# A Helical Minibinder Against EpsIG

The target is EpsIG, a putative glycosyltransferase from Bacteroidales.

Target sequence: MIFSGFGNAPAHMSFDRMAEAVDEFAKISEEEVLVQTGHTQYQFKYARTVKFMEHEELLETIKKASLVILQGGWGTIAESVDLGKKVISIPRRVGQECNHPQEEVVRHLEKMGCLIGCYDEKQLPMMVEKSRTFIPKQLPKGSAKKLLTEFFDSL

Starting binder sequence: MRIDVLDFIPENVGDAIMIIYPSPEKIDENISKLKFYRMIAEEEGDEEIIRMLDRLIRILEEERRRNQ

The two are predicted to dock like this:
């Protein structure tokens, strides 16, 4: 099955363009699509939905998934990549969707080979096809302090 | 020379000056790296590193704006 997660963003930040894209993909997908909707307001027609999961249940769900489709938040991305999962990330845009830009970080993670970025949600089926041969690299190891020190040393 | 960068106390202080004037071609890449490290620092709760990263990001974003 394919898992898609929307995080805990409040209802006024409902990520409807991603929700619609995931649901339209679920219509044509041979695998079942399970969505953790959180506070997302979109009315899903084709995907199976749950509102929230306990953290252990979420990790078990991600472990079973063949593909993980996430919004641009760090927590679930990090957990999924650390489990060796193929991740497609659709970053939120500043405004109604979030308070901080997600695109720059998602592009960086993609450049490192850790995930596939999806910057136009209409391309989601193409990104799913791309994921079939994608082999994710591990996230950088170490603390933020260590990574920042290495950044200075690399200049 | 930018005074704000000199207020940082990284473990390798000698490299702080190179951050002030990164290659103009790498400004976007460096901003993206620092923002990623900030996300990690937030998860760790490392307020000192968060403050350092916020200052570095601000300096680079201002430099990017001036070069547009």
């Amino acid at each position: 099955m394919i898992f898609s997660g929307f995080g805990n963003a409040p209802a006024h930040m409902s990520f409807d363009r991603m929700a619609e894209a995931v649901d339209e993909f679920a219509k044509i997908s041979e695998e079942e699509v399970l969505v953790q909707t959180g506070h997302t307001q979109y009315q899903f027609k084709y995907a199976r939905t749950v509102k929230f999961m306990e953290h252990e249940e979420l990790l078990e769900t991600i472990k079973k998934a063949s593909l993980v489709i996430l919004q641009g938040g760090w927590g679930t991305i990090a957990e999924s990549v650390d489990l060796g999962k193929k991740v497609i990330s659709i970053p939120r845009r500043v405004g109604q969707e979030c308070n901080h830009p997600q695109e720059e970080v998602v592009r960086h993670l993609e450049k490192m080979g850790c995930l596939i970025g999806c910057y136009d949600e209409k391309q989601l089926p193409m990104m799913v096809e791309k994921s079939r041969t994608f082999i994710p690299k591990q996230l950088p190891k170490g603390s933020a302090k260590k990574l920042l020190t290495e950044f200075f040393d690399s200049l | 020379m930018r005074i704000d960068v000199l207020d940082f106390i990284p473990e390798n202080v000698g490299d702080a000056i190179m951050i002030i004037y990164p290659s103009p071609e790498k400004i976007d890449e460096n901003i993206s790296k620092l923002k990623f490290y900030r996300m990690i620092a937030e998860e760790e709760g490392d307020e000192e590193i968060i403050r350092m990263l916020d200052r570095l990001i601000r300096i680079l974003e201002e430099e990017r704006r001036r070069n547009q």

Every structure and every binding outcome described here was computed, not measured in a laboratory.

## L53F

The first step tried L53F on helix 4 of the binder, and predicted binding to the target dropped. The parent, meaning the best design so far, was still the starting design, and the model could not place it on EpsIG with any confidence. The swap did not change that: neither Leu53 nor Phe53 had a dependable contact to compare. The contacts therefore gave no reason for the drop, and the parent kept Leu53.

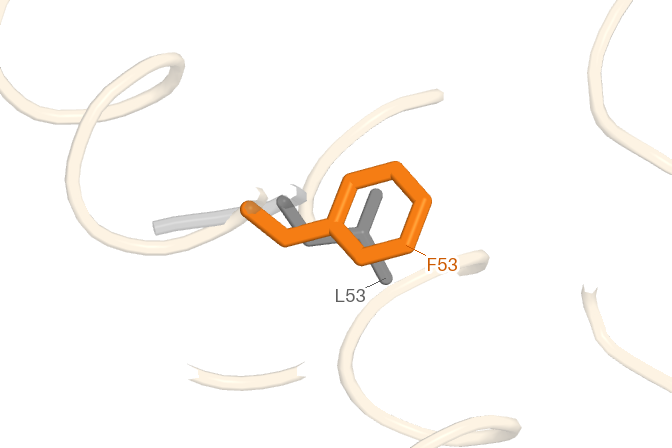
L53F, with the old side chain in gray and the new one in orange; target residues are blue in these views, but none lay close enough to be drawn here. The close-ups each come from a single predicted structure, whose polar contacts are dashed; the text follows the consensus of the predictions, so the two can differ.

## A41F

Here the call for A41F, on helix 3 of the binder, was that predicted binding went down. The swap put a large aromatic ring where the parent had only a methyl group. Neither version gave a pose that could be trusted, so no contact could be said to have been won or lost. The added bulk may have been hard to accommodate, but that is only an inference from size. Ala41 stayed in the parent.

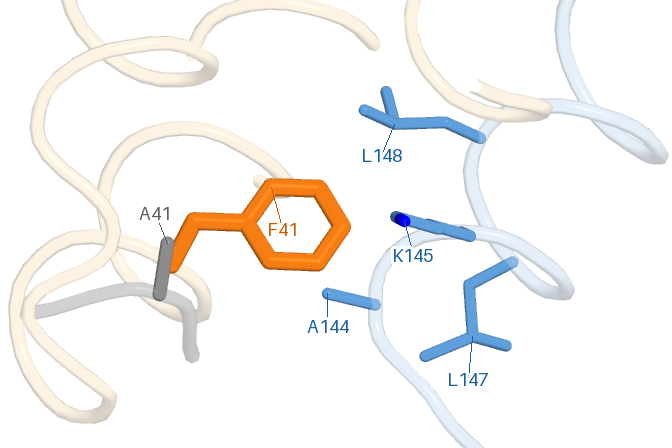
A41F, shown with the target's Ala144, Lys145, Leu147 and Leu148.

## I40F

Carrying I40F, one position earlier on helix 3, the binder was impaired in predicted binding relative to the parent. Isoleucine and phenylalanine are both hydrophobic, so the swap changed shape and size more than polarity. Again the model offered no reliable placement before or after, and the result had no explanation in the contacts. The parent kept Ile40.

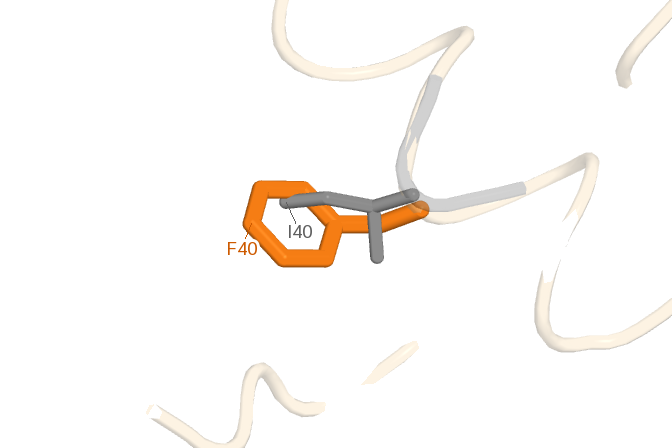
I40F, with the old binder laid onto the new pose; no target residue lay close enough to be drawn.

## F36I

The next step tried F36I, also on helix 3, and predicted binding rose. Phe36 had belonged to a design without a credible pose. With Ile36 the model settled on one, in which the new side chain nestled against the target's Trp74, Val105, His108 and Leu109. A compact aliphatic side chain suits such largely hydrophobic surroundings, and its smaller size may have helped the helix settle there. Ile36 was carried forward into the parent.

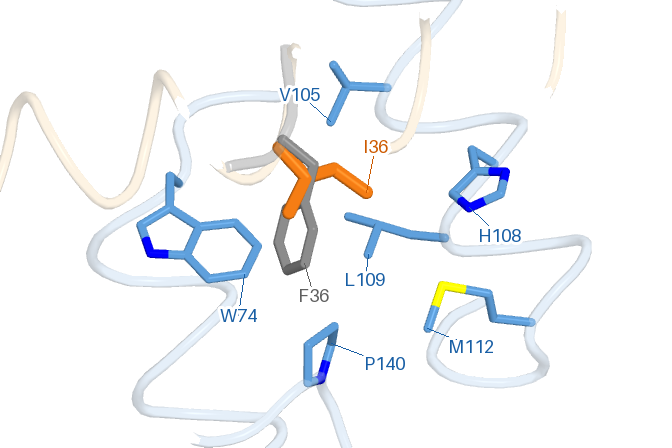
F36I, shown with the target's Trp74, Val105, His108, Leu109, Met112 and Pro140.

## K35E

For K35E, next to the new isoleucine on helix 3, the call was that predicted binding went far down. In the parent, the positively charged Lys35 formed a salt bridge with the target's Glu104. Glu35 reversed the charge, and the confident pose disappeared. The likely reason is that two acidic side chains repel each other where a base and an acid had attracted. Lys35 stayed.

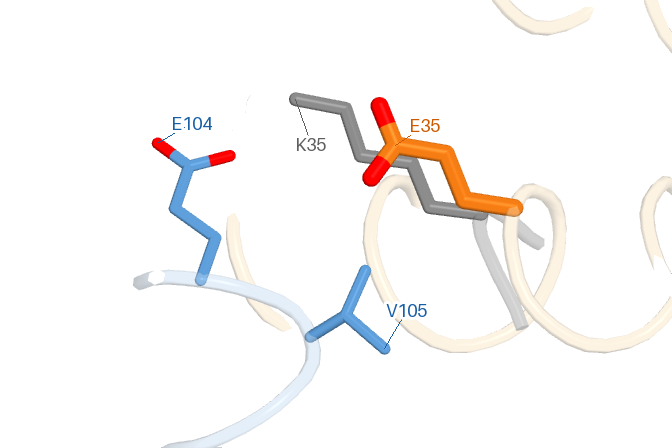
K35E, shown with the target's Glu104 and Val105.

## K35R

Carrying K35R, the binder was about unchanged in predicted binding. Arg35 kept the positive charge and the salt bridge with Glu104 that Lys35 had made, and it also reached the target's Pro101 and Val105. Elsewhere, the binder's Glu61 no longer sat near Glu104, which removed a pairing of like charges. None of this moved the prediction appreciably. Retaining the charge probably accounts for the steady result, and the parent went on with Lys35.

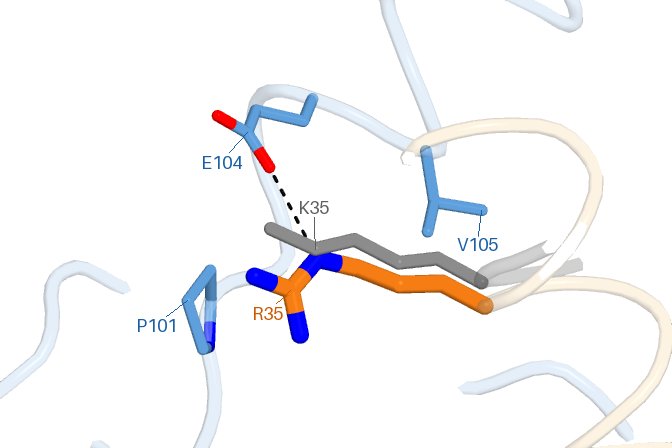
K35R, shown with the target's Pro101, Glu104 and Val105.

## S32G

This step tried S32G, earlier on helix 3, and predicted binding rose. Ser32 had rested against the target's His108. Gly32, with no side chain beyond a hydrogen, kept only a trace of that contact. Glycine also tends to loosen a helix, so a gain here was not an obvious result. The contacts do not explain it. Gly32 nonetheless joined Ile36 in the parent.

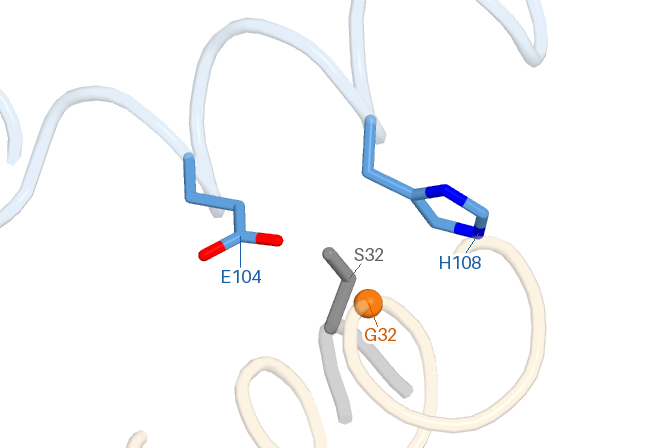
S32G, shown with the target's Glu104 and His108.

## R2N

The call for R2N, in the loop at the start of the binder, was that predicted binding stayed about flat. Arg2 had no lasting contact with the target. Asn2 gained a hydrogen bond to the target's Asp153, but through its backbone, not its new side chain. One bond at the edge of the binder was apparently too little to shift the prediction. The parent kept Arg2.

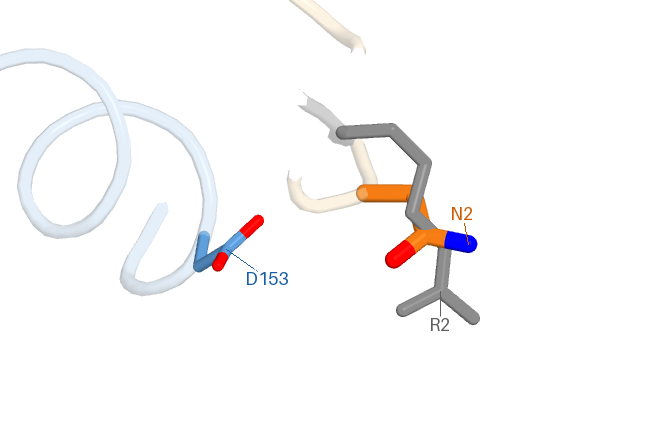
R2N, shown with the target's Asp153.

## E43Y

Carrying E43Y, toward the end of helix 3, the binder was improved in predicted binding over the parent. Glu43 had only grazed the target's Trp74 and Gly75. Tyr43 lay against Trp74, Ala78, Asp82 and Leu139 and formed a hydrogen bond to Asp82. A side chain both aromatic and polar can plausibly serve such a mixed patch better than an acid facing another acid.

The whole pose shifted as well. The binder's Glu29 and Lys33 now met the target's Pro101, and Ile36 moved from Trp74 to His100. Lys35 lost its salt bridge with Glu104. The gain thus came with a rearranged interface, not one new contact alone. Tyr43 was carried forward.

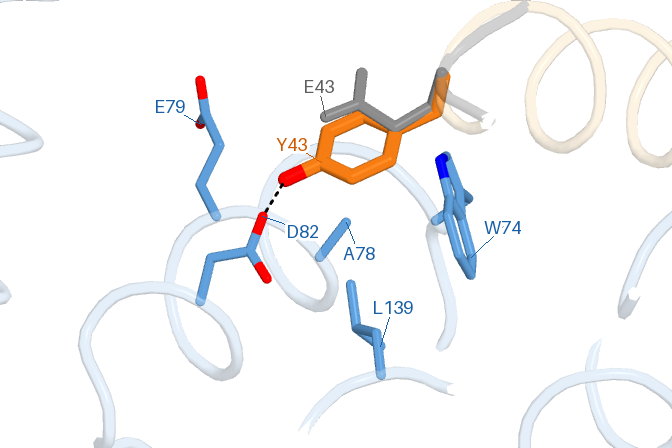
E43Y, with the old binder laid onto the new pose and the target's Trp74, Ala78, Glu79, Asp82 and Leu139 drawn.

## L6D

The next step tried L6D, on helix 1, and predicted binding held about steady. Leu6 had rested against the target's Leu148 and Phe152. Asp6 gave up that hydrophobic contact and formed a salt bridge with Lys145, opposite charges meeting. Nearby, the binder's Ile3 and Phe8 came to touch Phe152, and Val5 came to touch Leu148. These gains may have offset the loss. The parent kept Leu6.

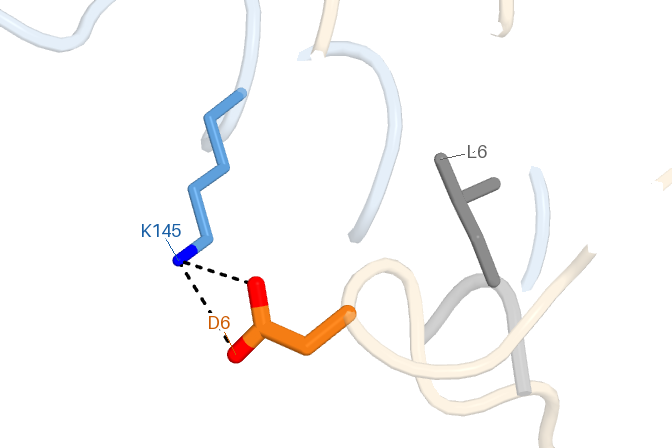
L6D, with the old binder laid onto the new pose and the target's Lys145 drawn.

## M1L

For M1L, at the very first residue of the binder, the call was that predicted binding was about flat. Met1 sat in a loop without a stable contact to the target, and Leu1 found none either. Exchanging one hydrophobic side chain for another away from the interface would be expected to matter little. Met1 stayed.

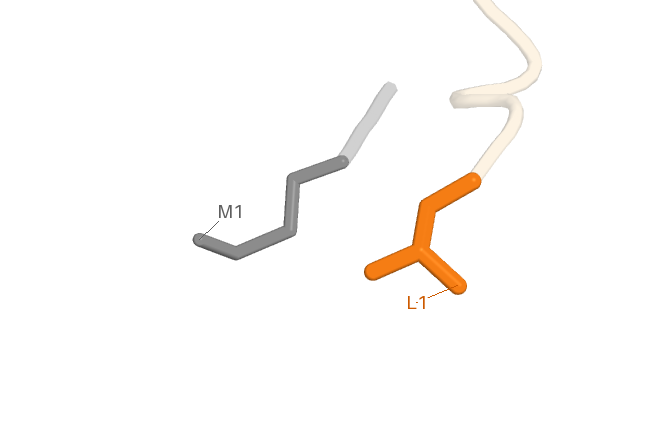
M1L, with the old binder laid onto the new pose; no target residue lay close enough to be drawn.

## A41L

Carrying A41L, back on helix 3, the binder was badly impaired in predicted binding. Ala41 had come just within reach of the target's Ala144. With Leu41 the confident pose was gone. The small alanine probably let the helix lie close to the target, and a bulkier side chain would crowd that space. The earlier phenylalanine at this position had also been predicted to do worse. Ala41 stayed.

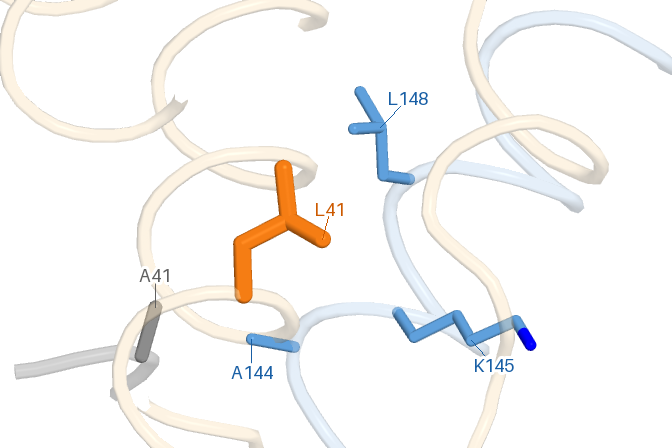
A41L, laid onto the earlier design's pose, with the target's Ala144, Lys145 and Leu148 drawn.

## I9T

This step tried I9T, in the loop after helix 1, and predicted binding held about steady. Ile9 had rested against the target's Phe152, while the smaller, more polar Thr9 made no lasting contact. The binder's Phe8, Val13 and Ile17 took up places against the same phenylalanine, which may be why the loss cost so little. The parent kept Ile9.

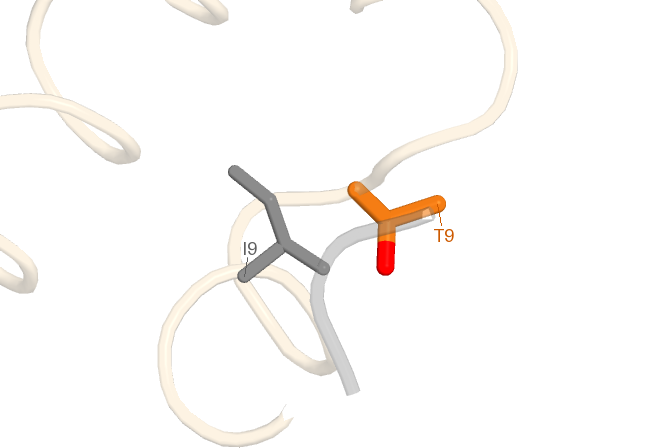
I9T, with the old binder laid onto the new pose; no target residue lay close enough to be drawn.

## L53M

The call for L53M, on helix 4, was that predicted binding went down. Both Leu53 and Met53 rested against the target's Leu148, so the direct contact survived. What disappeared was a neighboring one, between the binder's Ile49 and the target's Ala144. That loss may have contributed, though it is a modest clue. Leu53 remained in the parent.

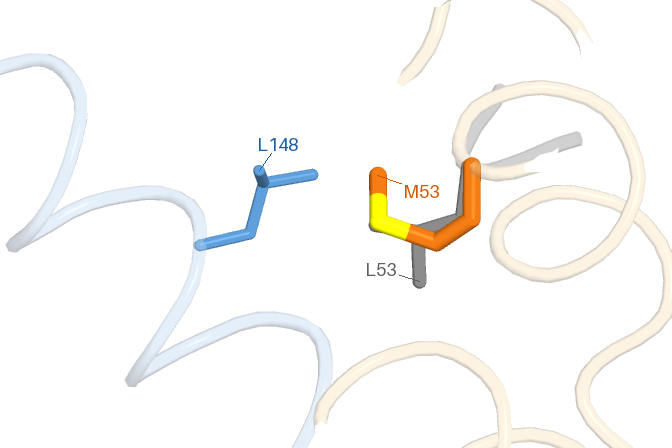
L53M, shown with the target's Leu148.

## I19A

Carrying I19A, on helix 2, the binder was about unchanged in predicted binding. Ile19 had touched the target's Phe152, and the much smaller Ala19 did not. The binder's Pro22 also left Leu155. In exchange, Met1 formed a backbone-to-backbone hydrogen bond with Leu155, and Val5 met Leu148. The new contacts may have balanced the old. Ile19 stayed.

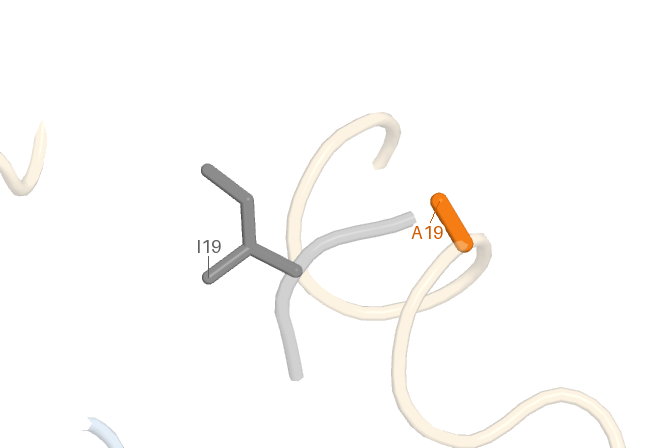
I19A, with the old binder laid onto the new pose; no target residue lay close enough to be drawn.

## L34F

The next step tried L34F, on helix 3, and predicted binding held about steady. Leu34 had leaned on the target's Phe151. Phe34 did the same and added Leu148, but the binder's Tyr37 lost its own contact with Phe151. One hydrophobic contact seems to have been traded for another. The parent kept Leu34.

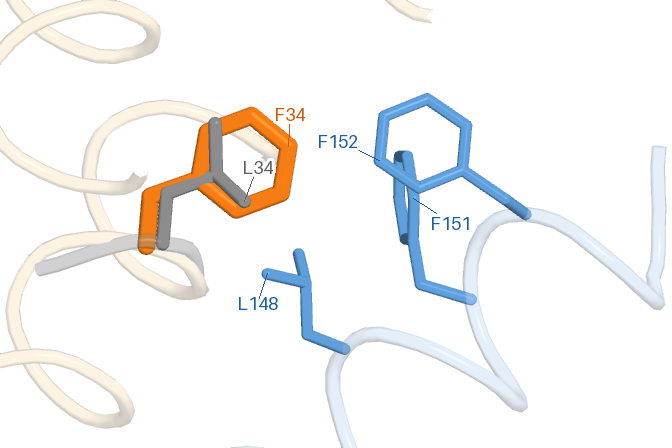
L34F, shown with the target's Leu148, Phe151 and Phe152.

## M39Y

For M39Y, on helix 3, the call was that predicted binding went far down. Met39 had rested against the target's Trp74. Tyr39 kept that contact, added Val105, and made a side-chain hydrogen bond to the backbone of Gly72. On contacts alone it looked no poorer, so they do not explain the large drop. The parent kept Met39.

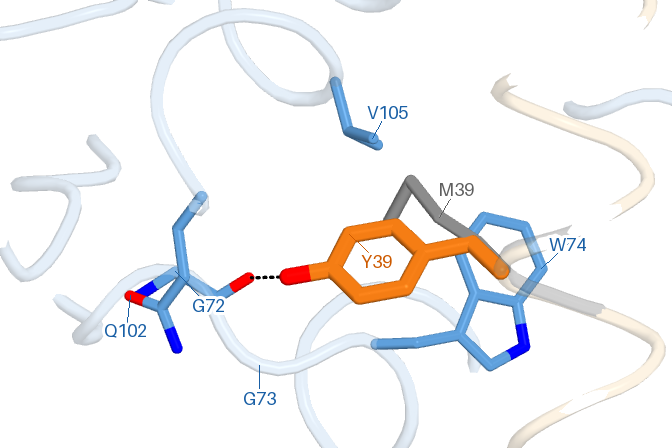
M39Y, with the old binder laid onto the new pose and the target's Gly72, Gly73, Trp74, Gln102 and Val105 drawn.

## The Best Design

The best design carried S32G, F36I and E43Y, and was predicted to bind far better than the start, in a confident pose.

Best binder sequence: MRIDVLDFIPENVGDAIMIIYPSPEKIDENIGKLKIYRMIAEYEGDEEIIRMLDRLIRILEEERRRNQ

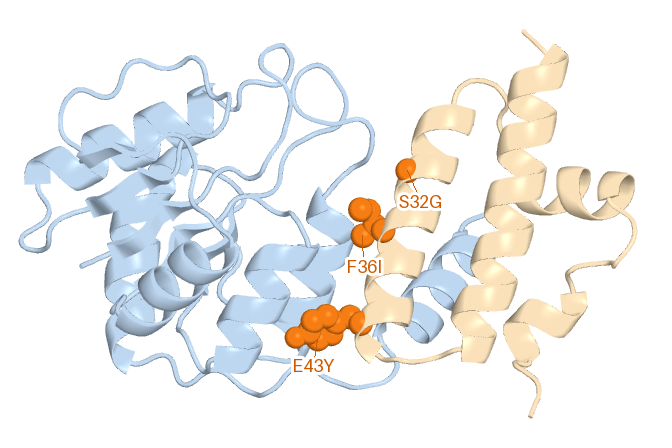
The whole final complex, with the target in pale blue, the binder in pale orange and the side chains that differ from the start as orange spheres.

## What EpsIG Wants from a Binder

The predictions favor a binder whose helix 3 carries the center of the interface. Position 43 is best served by tyrosine, which combines ring contacts with a hydrogen bond to the target's Asp82. Position 36 favors isoleucine over phenylalanine. Position 40 favors isoleucine, which in the final pose meets Trp74, Val105, Ser143 and Ala144, although its phenylalanine variant was tried only before a confident pose existed. Position 41 should stay small, and position 39 should stay methionine rather than tyrosine. Glycine at 32 is favored for reasons the contacts do not show.

Around the target's Leu148, Phe151 and Phe152, the binder needs a broad hydrophobic surface from helices 1 to 4. Single swaps at positions 6, 9, 19 and 34 were tolerated, so the load seems to be shared there. Leucine at 53 was less replaceable.

Near Glu104, the predictions warn against an acid at position 35. Lysine and arginine served equally in the earlier pose, but the final pose no longer uses that salt bridge; Tyr37 hydrogen-bonds to Glu104 instead. Above all, they advise against adding bulk at position 41, and against judging a swap by its number of contacts alone.